Side-chain replacements in a minibinder against a Sulfolobaceae thioesterase domain

The target, a thioesterase domain-containing protein from Sulfolobaceae: MSVTQQDLITYIESHPMSKLLELKVEEITEDRVVVKFPFKELISIPGDMVHGGISMYVLDTVCWSVARLVSDTQVLTLELKFSFLEPLKGKEFRVIGKILKKGKRTIFAEGEIYNDKGKLCVKALGTFMKVN

The starting minibinder, of 69 residues: SDGVMTVPAFIAANPGNPSKAQMLAAFRASEAGFLEVAKSDDDDERRYGQERAAYWREQIAELEKMPDQ

Here is the predicted structure of the unmutated complex.
Amino acid sequence: MSVTQQDLITYIESHPMSKLLELKVEEITEDRVVVKFPFKELISIPGDMVHGGISMYVLDTVCWSVARLVSDTQVLTLELKFSFLEPLKGKEFRVIGKILKKGKRTIFAEGEIYNDKGKLCVKALGTFMKVN
Amino acid sequence: SDGVMTVPAFIAANPGNPSKAQMLAAFRASEAGFLEVAKSDDDDERRYGQERAAYWREQIAELEKMPDQ
Repeated sequence: MSVTQQDLITYIESHPMSKLLELKVEEITEDRVVVKFPFKELISIPGDMVHGGISMYVLDTVCWSVARLVSDTQVLTLELKFSFLEPLKGKEFRVIGKILKKGKRTIFAEGEIYNDKGKLCVKALGTFMKVN
Repeated sequence: SDGVMTVPAFIAANPGNPSKAQMLAAFRASEAGFLEVAKSDDDDERRYGQERAAYWREQIAELEKMPDQ
């Protein structure tokens, strides 16, 4: 059962954590989901860096969303691999989820967080299983 | 780990401090999911599922040695 773009916007934006973060959908296309969220001291650690757990939450959200978008059935996250490449600093952050590969039972998606200078700070690779 | 982490879905979605029991349940769920992938009749997918299931089996064994939190 496929999902609509509005179903995904609701999934992404209505969760209490997403409301706290002010996470907003910027774009949904056939194989891509883009969201933004602002810096807030509540989600930071010393050095005005976003807490790694917040980065994992937003990357999981966009990776699952794009995997669900391209699937005709529900998907289950099997694992996520995160690479923390640079401290996530700035005023606003852009998170991009996109499809890498669709297999028979699996979907691979990647997520990326860019700071407001356009630098890639965190990368994720997600593996999802299609379920009936 | 320093700059790279691989986590099951539950851990990524719950950034708090999960207990050992919660982590074991999550690791076992990931292993079980990859064992389902390993039933694929696509050779590449089957081998990938076997490899990742074995990875999570090893992580379960290591976690079982650790003290409770």

The site centres on the target strand from Thr77 to Phe84, which pairs with the binder's N-terminal strand. The binder's two helices reach target Glu79, the Lys104–Arg105 loop and the strand residues Thr106, Phe108, Thr127 and Met129, while a binder loop meets target helix residues Gly53 and Asp60. All structures and outcomes here are computed predictions, not assay measurements. Every replacement is in the binder, and each mutant is built on the best design so far, advancing only if it improves on it.

1. The first mutant combines Val4→Leu and Pro8→Lys in the binder's strand. Val4 rests against target Lys81, and Pro8 grazes target Leu78 and Glu79. The pair is flagged as probably binding far more loosely than the starting design. No reliable complex emerges; losing the proline's backbone restraint may disturb the strand, although the leucine could also contribute.

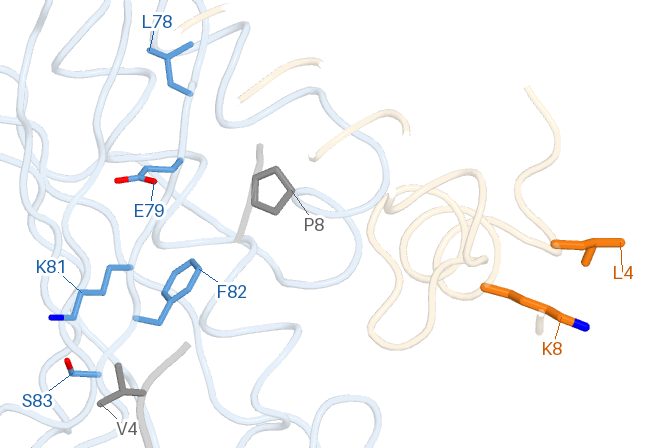
Val4→Leu and Pro8→Lys laid onto the earlier pose near target Leu78, Glu79 and Lys81, with old side chains gray, new ones orange and target residues blue. In every panel, a dashed line is a polar contact in that particular model; only those that persist from model to model count as bonds in the text.

2. Phe34→Gly removes a first-helix ring lying against target Leu78, Glu79 and Thr127, while Ser40→Ile changes a loop residue touching target Arg105. Following these replacements, the binder is predicted to bind far less tightly, and its position becomes uncertain. Glycine plausibly leaves a cavity and weakens the helix, but its effect is not isolated.

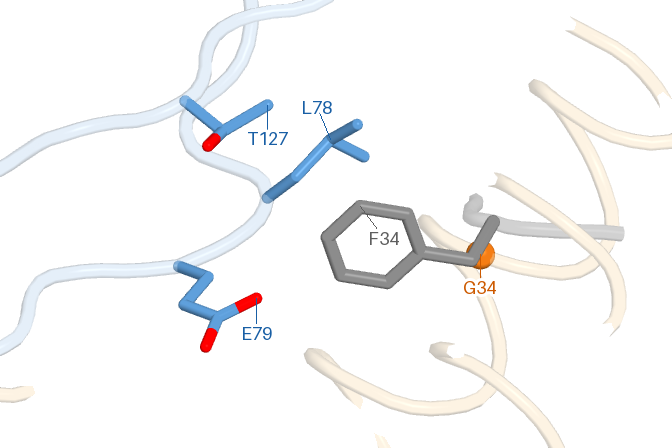
Phe34→Gly beside target Leu78, Glu79 and Thr127.

3. Glu36→Phe and Val37→Ala alter first-helix neighbours that both touch target Met129. Glu36 also forms a backbone hydrogen bond with target Arg105, and Val37 meets target Thr106. The modelled complex suggests that the pair loosens binding. Phe36 preserves the old contacts, but Ala37 no longer reaches Met129, and binder Tyr48 loses its hydrogen bond to target Thr127. Alanine may underfill the space.

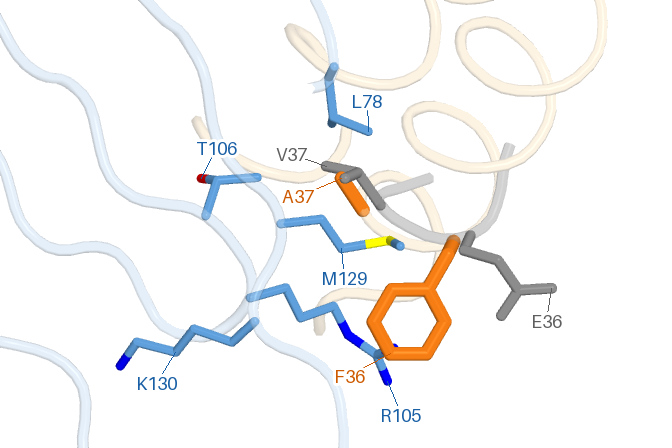
Glu36→Phe and Val37→Ala near target Arg105, Thr106 and Met129.

4. Gly3→Phe adds a side chain where the binder's backbone bonds to target Phe84, and Ala9→Gly removes a loop methyl touching target Thr77. The predicted binding outlook is positive, and both replacements are carried forward. Phe3 keeps the backbone bond and lays its ring against Phe84, while binder Met5 gains side-chain contact with target Phe82. Added hydrophobic burial is a plausible cause, though the more flexible Gly9 may share the credit.

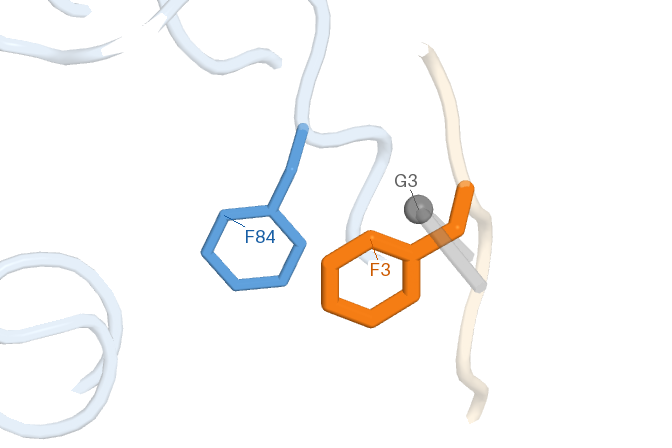
Gly3→Phe beside target Phe84.

5. Asp2→Ala shortens a residue now touching target Leu85, and Thr6→Val removes a hydroxyl from a strand residue against target Glu79. This mutant is expected to bind about as well as the best design so far, and is not kept. Ala2 only brushes the target, whereas Val6 also reaches target Lys81. Valine shares threonine's strand-favouring branched shape, so the hydroxyl seems dispensable.

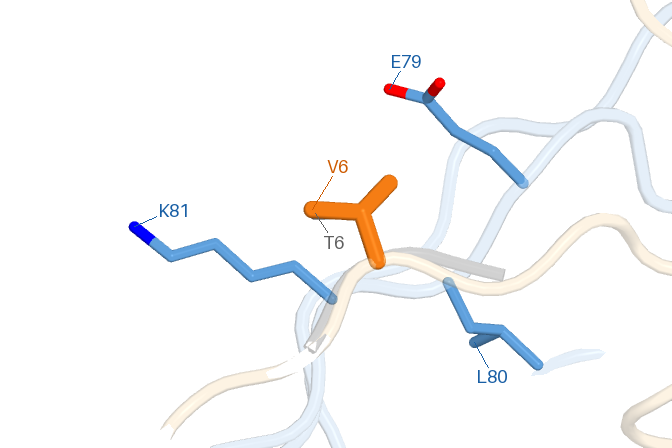
Thr6→Val beside target Glu79, Leu80 and Lys81.

6. This mutant carries Pro8→Glu, Ala12→Tyr, Glu45→Gln and Arg52→Ile. Pro8 skims target Leu78 and Glu79, and Ala12 sits against target Asp60 and Phe82. In the second helix, Glu45 hydrogen-bonds to the target backbone from Lys104 to Thr106, and Arg52 forms a salt bridge with target Glu79. The set is flagged as probably much looser, with no dependable pose. Removing both charges could undo polar anchoring, but crowding at position 12 or loss of the proline might suffice.

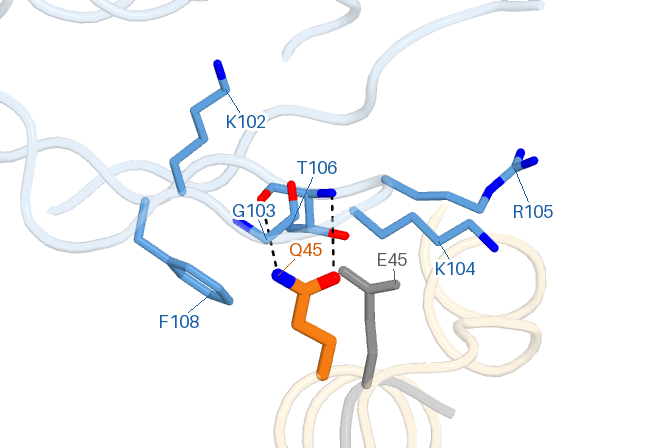
Glu45→Gln beside the target segment from Lys102 to Thr106.

7. Val4→Glu introduces a charge against target Lys81 and Ser83, and Thr6→Val returns beside target Glu79. Following these replacements, predicted binding is about as tight as before, so neither is kept. Glu4 forms a salt bridge with Lys81 and a hydrogen bond to Ser83, and Val6 again reaches Lys81. The cost of stripping water from the charges may offset the new bonds.

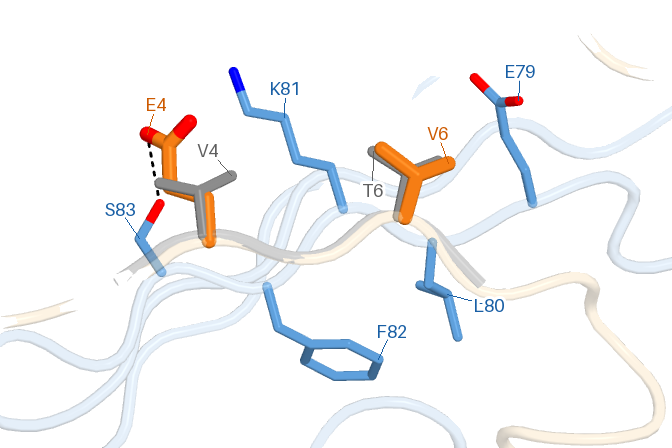
Val4→Glu and Thr6→Val along target Glu79, Lys81 and Ser83.

8. Phe3→Trp enlarges the ring against target Phe84, and Phe34→Tyr adds a hydroxyl near target Leu78, Glu79 and Thr127. The modelled complex suggests essentially unchanged binding, and the mutant is set aside. Both rings keep their partners and Tyr34 hydrogen-bonds to Glu79, but binder Met5 loses its packing against target Phe82 and Phe84. Either position appears to tolerate another aromatic residue.

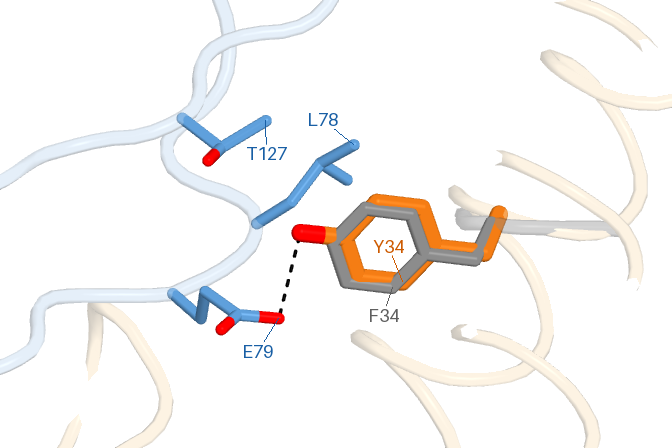
Phe34→Tyr beside target Leu78, Glu79 and Thr127.

9. Val4→Glu and Thr6→Val, facing target Lys81, Ser83 and Glu79, are joined by Phe10→Ala in the loop and Ala54→Arg in the second helix, neither position in steady contact with the target. The computed binding outlook is positive, and all four are carried forward. Glu4 pairs with Lys81, and binder Gly9 gains a backbone hydrogen bond to target Leu78, extending the strand pairing. Since the first two replacements were neutral in mutant 7, Ala10 or Arg54 probably contributes indirectly, perhaps by letting the loop settle.

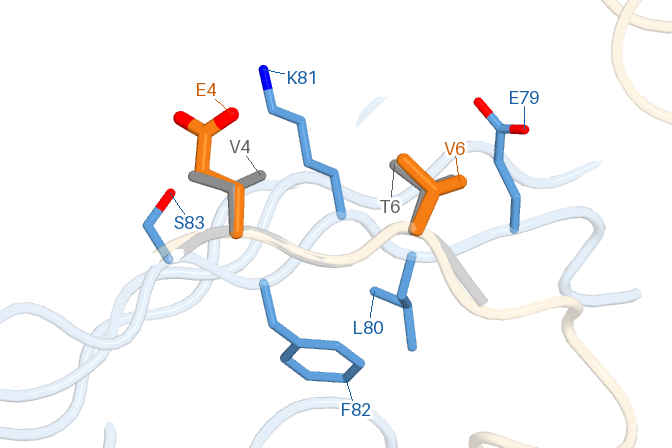
Val4→Glu and Thr6→Val near target Glu79, Lys81 and Ser83.

10. Phe3→Asn, Glu4→Trp, Pro15→Val and Glu45→Asp are combined. The old residues provide, respectively, the backbone bond to target Phe84, the salt bridge to target Lys81, loop contact with target Gly53 and Tyr57, and hydrogen bonds to target Lys104 through Thr106. The mutant is predicted to bind worse. Trp4 spreads as far as target Leu125, but the Phe84 bond and salt bridge disappear, and Val15 makes only glancing contact. The shorter Asp45 holds the backbone only at Arg105. Broader contact apparently cannot repay these losses.

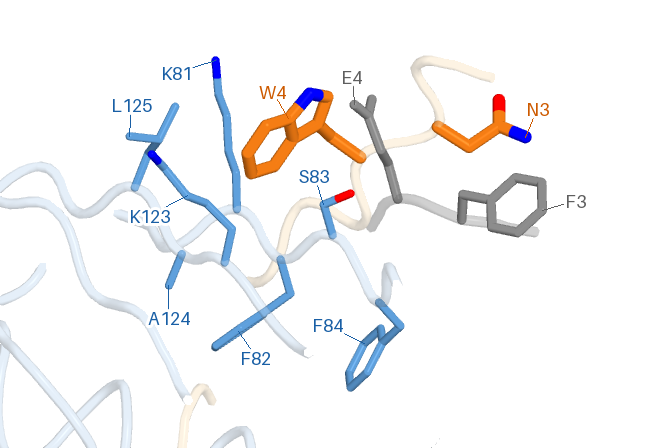
Glu4→Trp and Phe3→Asn near target Lys81 to Phe84 and Lys123 to Leu125.

11. Asp2→Ala and Ile11→Leu change loop residues that have no persistent target contact at this stage. The pair is flagged as probably tighter than the best design so far, and both are carried forward. Ala2 merely skims target Phe84 and Leu85, and Leu11 stays clear of the target, so the contacts do not explain the gain.

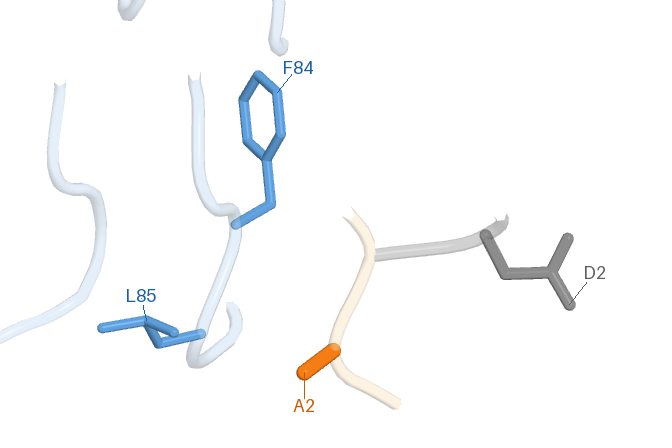
Asp2→Ala near target Phe84 and Leu85, with the old binder laid onto the new pose.

12. Val6→Leu and Val7→Leu lengthen strand residues, the first touching target Glu79 and Lys81, the second touching target Phe82 and backbone-bonded to Leu80. With them come Ser30→Asp and Trp56→Phe, at helix residues that hydrogen-bond to the target's Leu78 backbone and Glu79, respectively. Following these replacements, far weaker binding is expected, and the complex cannot be placed reliably. Leucine favours strands less than valine does, Asp30 may repel Glu79, and Phe56 cannot donate a side-chain hydrogen bond; any of these could matter.

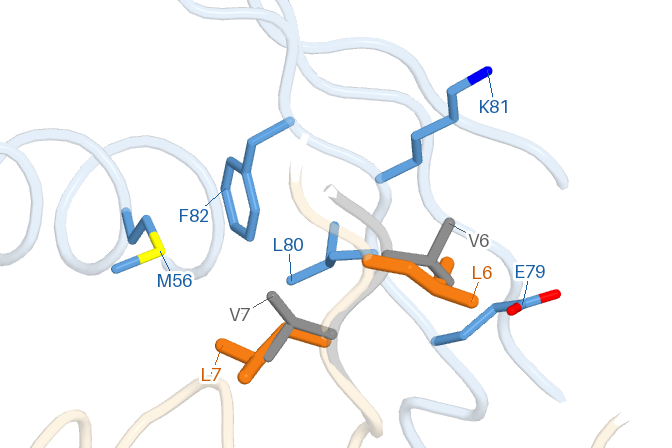
Val7→Leu and Val6→Leu near target Met56 and Glu79 to Phe82.

13. Ala12→Trp puts a large ring against target Asp60, and Arg52→Phe replaces the salt-bridge partner of target Glu79. The modelling suggests much looser binding and yields no trustworthy pose. As in mutant 6, bulk at position 12 coincides with lost charge at 52, so crowding and a missing ion pair remain inseparable explanations.

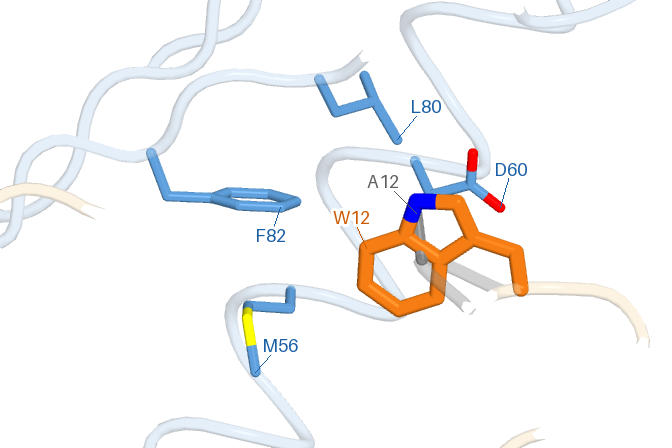
Ala12→Trp near target Met56, Asp60, Leu80 and Phe82.

14. Ala13→Tyr enlarges a loop residue grazing target Tyr57 and Asp60, while Val37→His changes the contact with target Thr106 and Met129. The predicted binding outlook is strongly negative. His37 hydrogen-bonds to Thr106 but leaves Met129, and Tyr13 makes only faint contacts. Binder Ala12 loses Asp60, and binder Met5 shifts from target Phe82 and Phe84 to Met56, suggesting disturbed packing at both ends of the site.

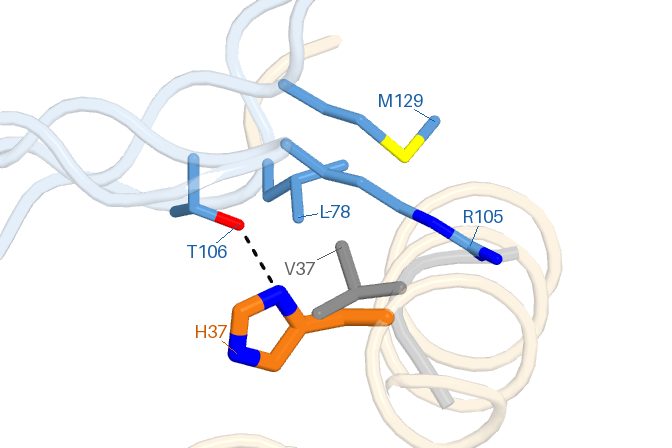
Val37→His beside target Arg105, Thr106 and Met129.

15. Val37→Met lengthens the residue against target Thr106 and Met129, and Lys39→Arg alters one lightly touching target Arg105. This mutant is predicted to bind worse. Met37 retains only Thr106, and Arg39 has no lasting contact. Binder Glu36 gains a salt bridge to Arg105, but hydrogen bonds from binder Glu45 to the Thr106 backbone and binder Tyr48 to target Thr127 are lost. Valine's compact shape seems to fit best, although position 37 is never changed alone.

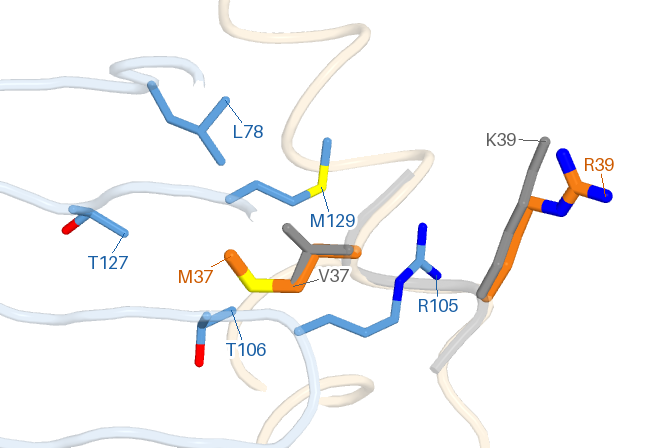
Val37→Met and Lys39→Arg near target Arg105, Thr106, Thr127 and Met129.

16. Val7→Met changes the strand residue bonded to target Leu80 and touching Phe82, and Pro8→Val changes its neighbour near target Leu78 and Glu79. The pair is flagged as probably far looser. Met7 keeps its contacts and reaches target Met56, while Val8 remains peripheral, but binder Met5 is displaced from target Phe82 and Phe84. The methionines may compete for space, or the strand may need the proline's rigidity.

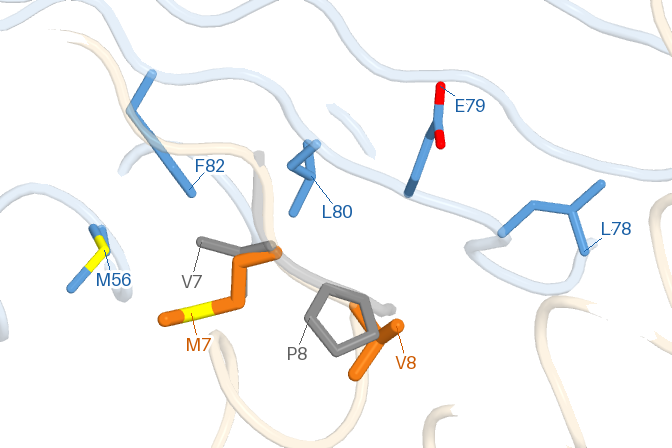
Val7→Met and Pro8→Val near target Met56, Leu78 to Leu80 and Phe82.

17. Ser1→Phe and Phe3→Trp enlarge residues that respectively graze and lie against target Phe84. Lys39→Glu reverses a charge near target Arg105, and Tyr48→Pro replaces a ring that touches target Phe108 and hydrogen-bonds to Thr127. Following these replacements, the binder is expected to bind less tightly. Phe1 reaches target Leu85 through Pro87 and Trp3 retains Phe84, but neither Glu39 nor Pro48 holds the target. Proline is a likely culprit, since it removes the ring and can distort the second helix.

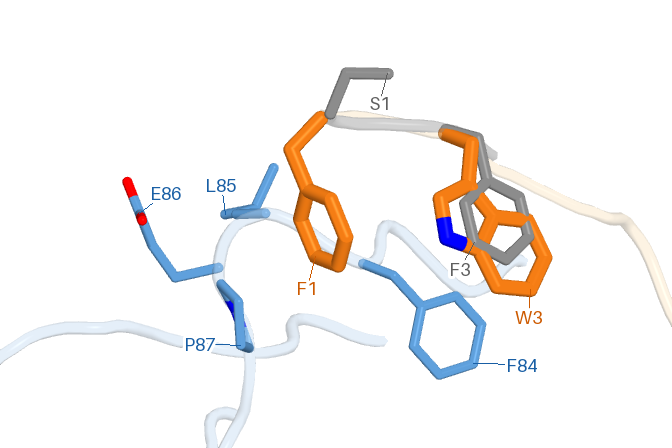
Phe3→Trp and Ser1→Phe beside target Phe84 to Pro87.

The best design overall is mutant 11, which carries Asp2→Ala, Gly3→Phe, Val4→Glu, Thr6→Val, Ala9→Gly, Phe10→Ala, Ile11→Leu and Ala54→Arg. Its interface is confidently modelled, and it is predicted to bind far better than the start.

The final sequence: SAFEMVVPGALAANPGNPSKAQMLAAFRASEAGFLEVAKSDDDDERRYGQERARYWREQIAELEKMPDQ

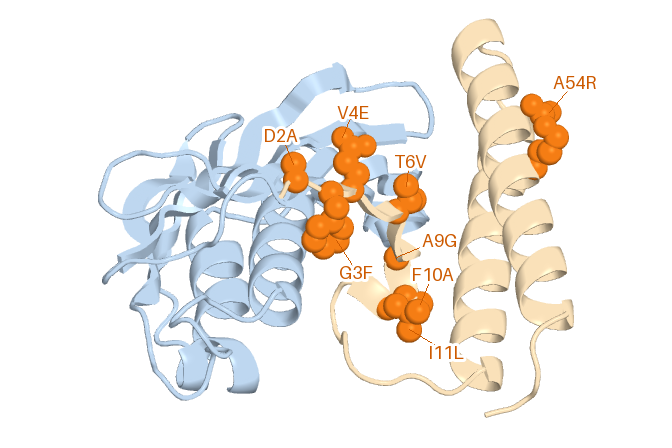
The whole final complex, with the target pale blue, the binder pale orange and side chains that differ from the start as orange spheres.

For this target, the predictions favour a binder strand whose positions 3, 5, 7 and 9 make backbone bonds to target Phe84, Phe82, Leu80 and Leu78. An aromatic residue at 3, Met5 and a compact Val7 cover the two target phenylalanines. Positions 4 and 6 are more permissive, with glutamate and valine complementing target Lys81 without a clear gain by themselves.

On the binder's helices, the predictions favour an aromatic ring at 34, valine at 37 against target Thr106 and Met129, and tyrosine at 48 against target Phe108 and Thr127. Polar anchoring comes from Ser30 at the target's Leu78 backbone, Glu45 reaching target Lys104 through Thr106, and Arg52 and Trp56 at target Glu79. Because replacements always come in groups, these preferences are inferences. The changes to avoid, as far as the predictions show, are replacing Pro8 or Val37, adding bulk at 7, 12 or 13, placing glycine at 34 or proline at 48, and trading the polar anchors for extra hydrophobic contact.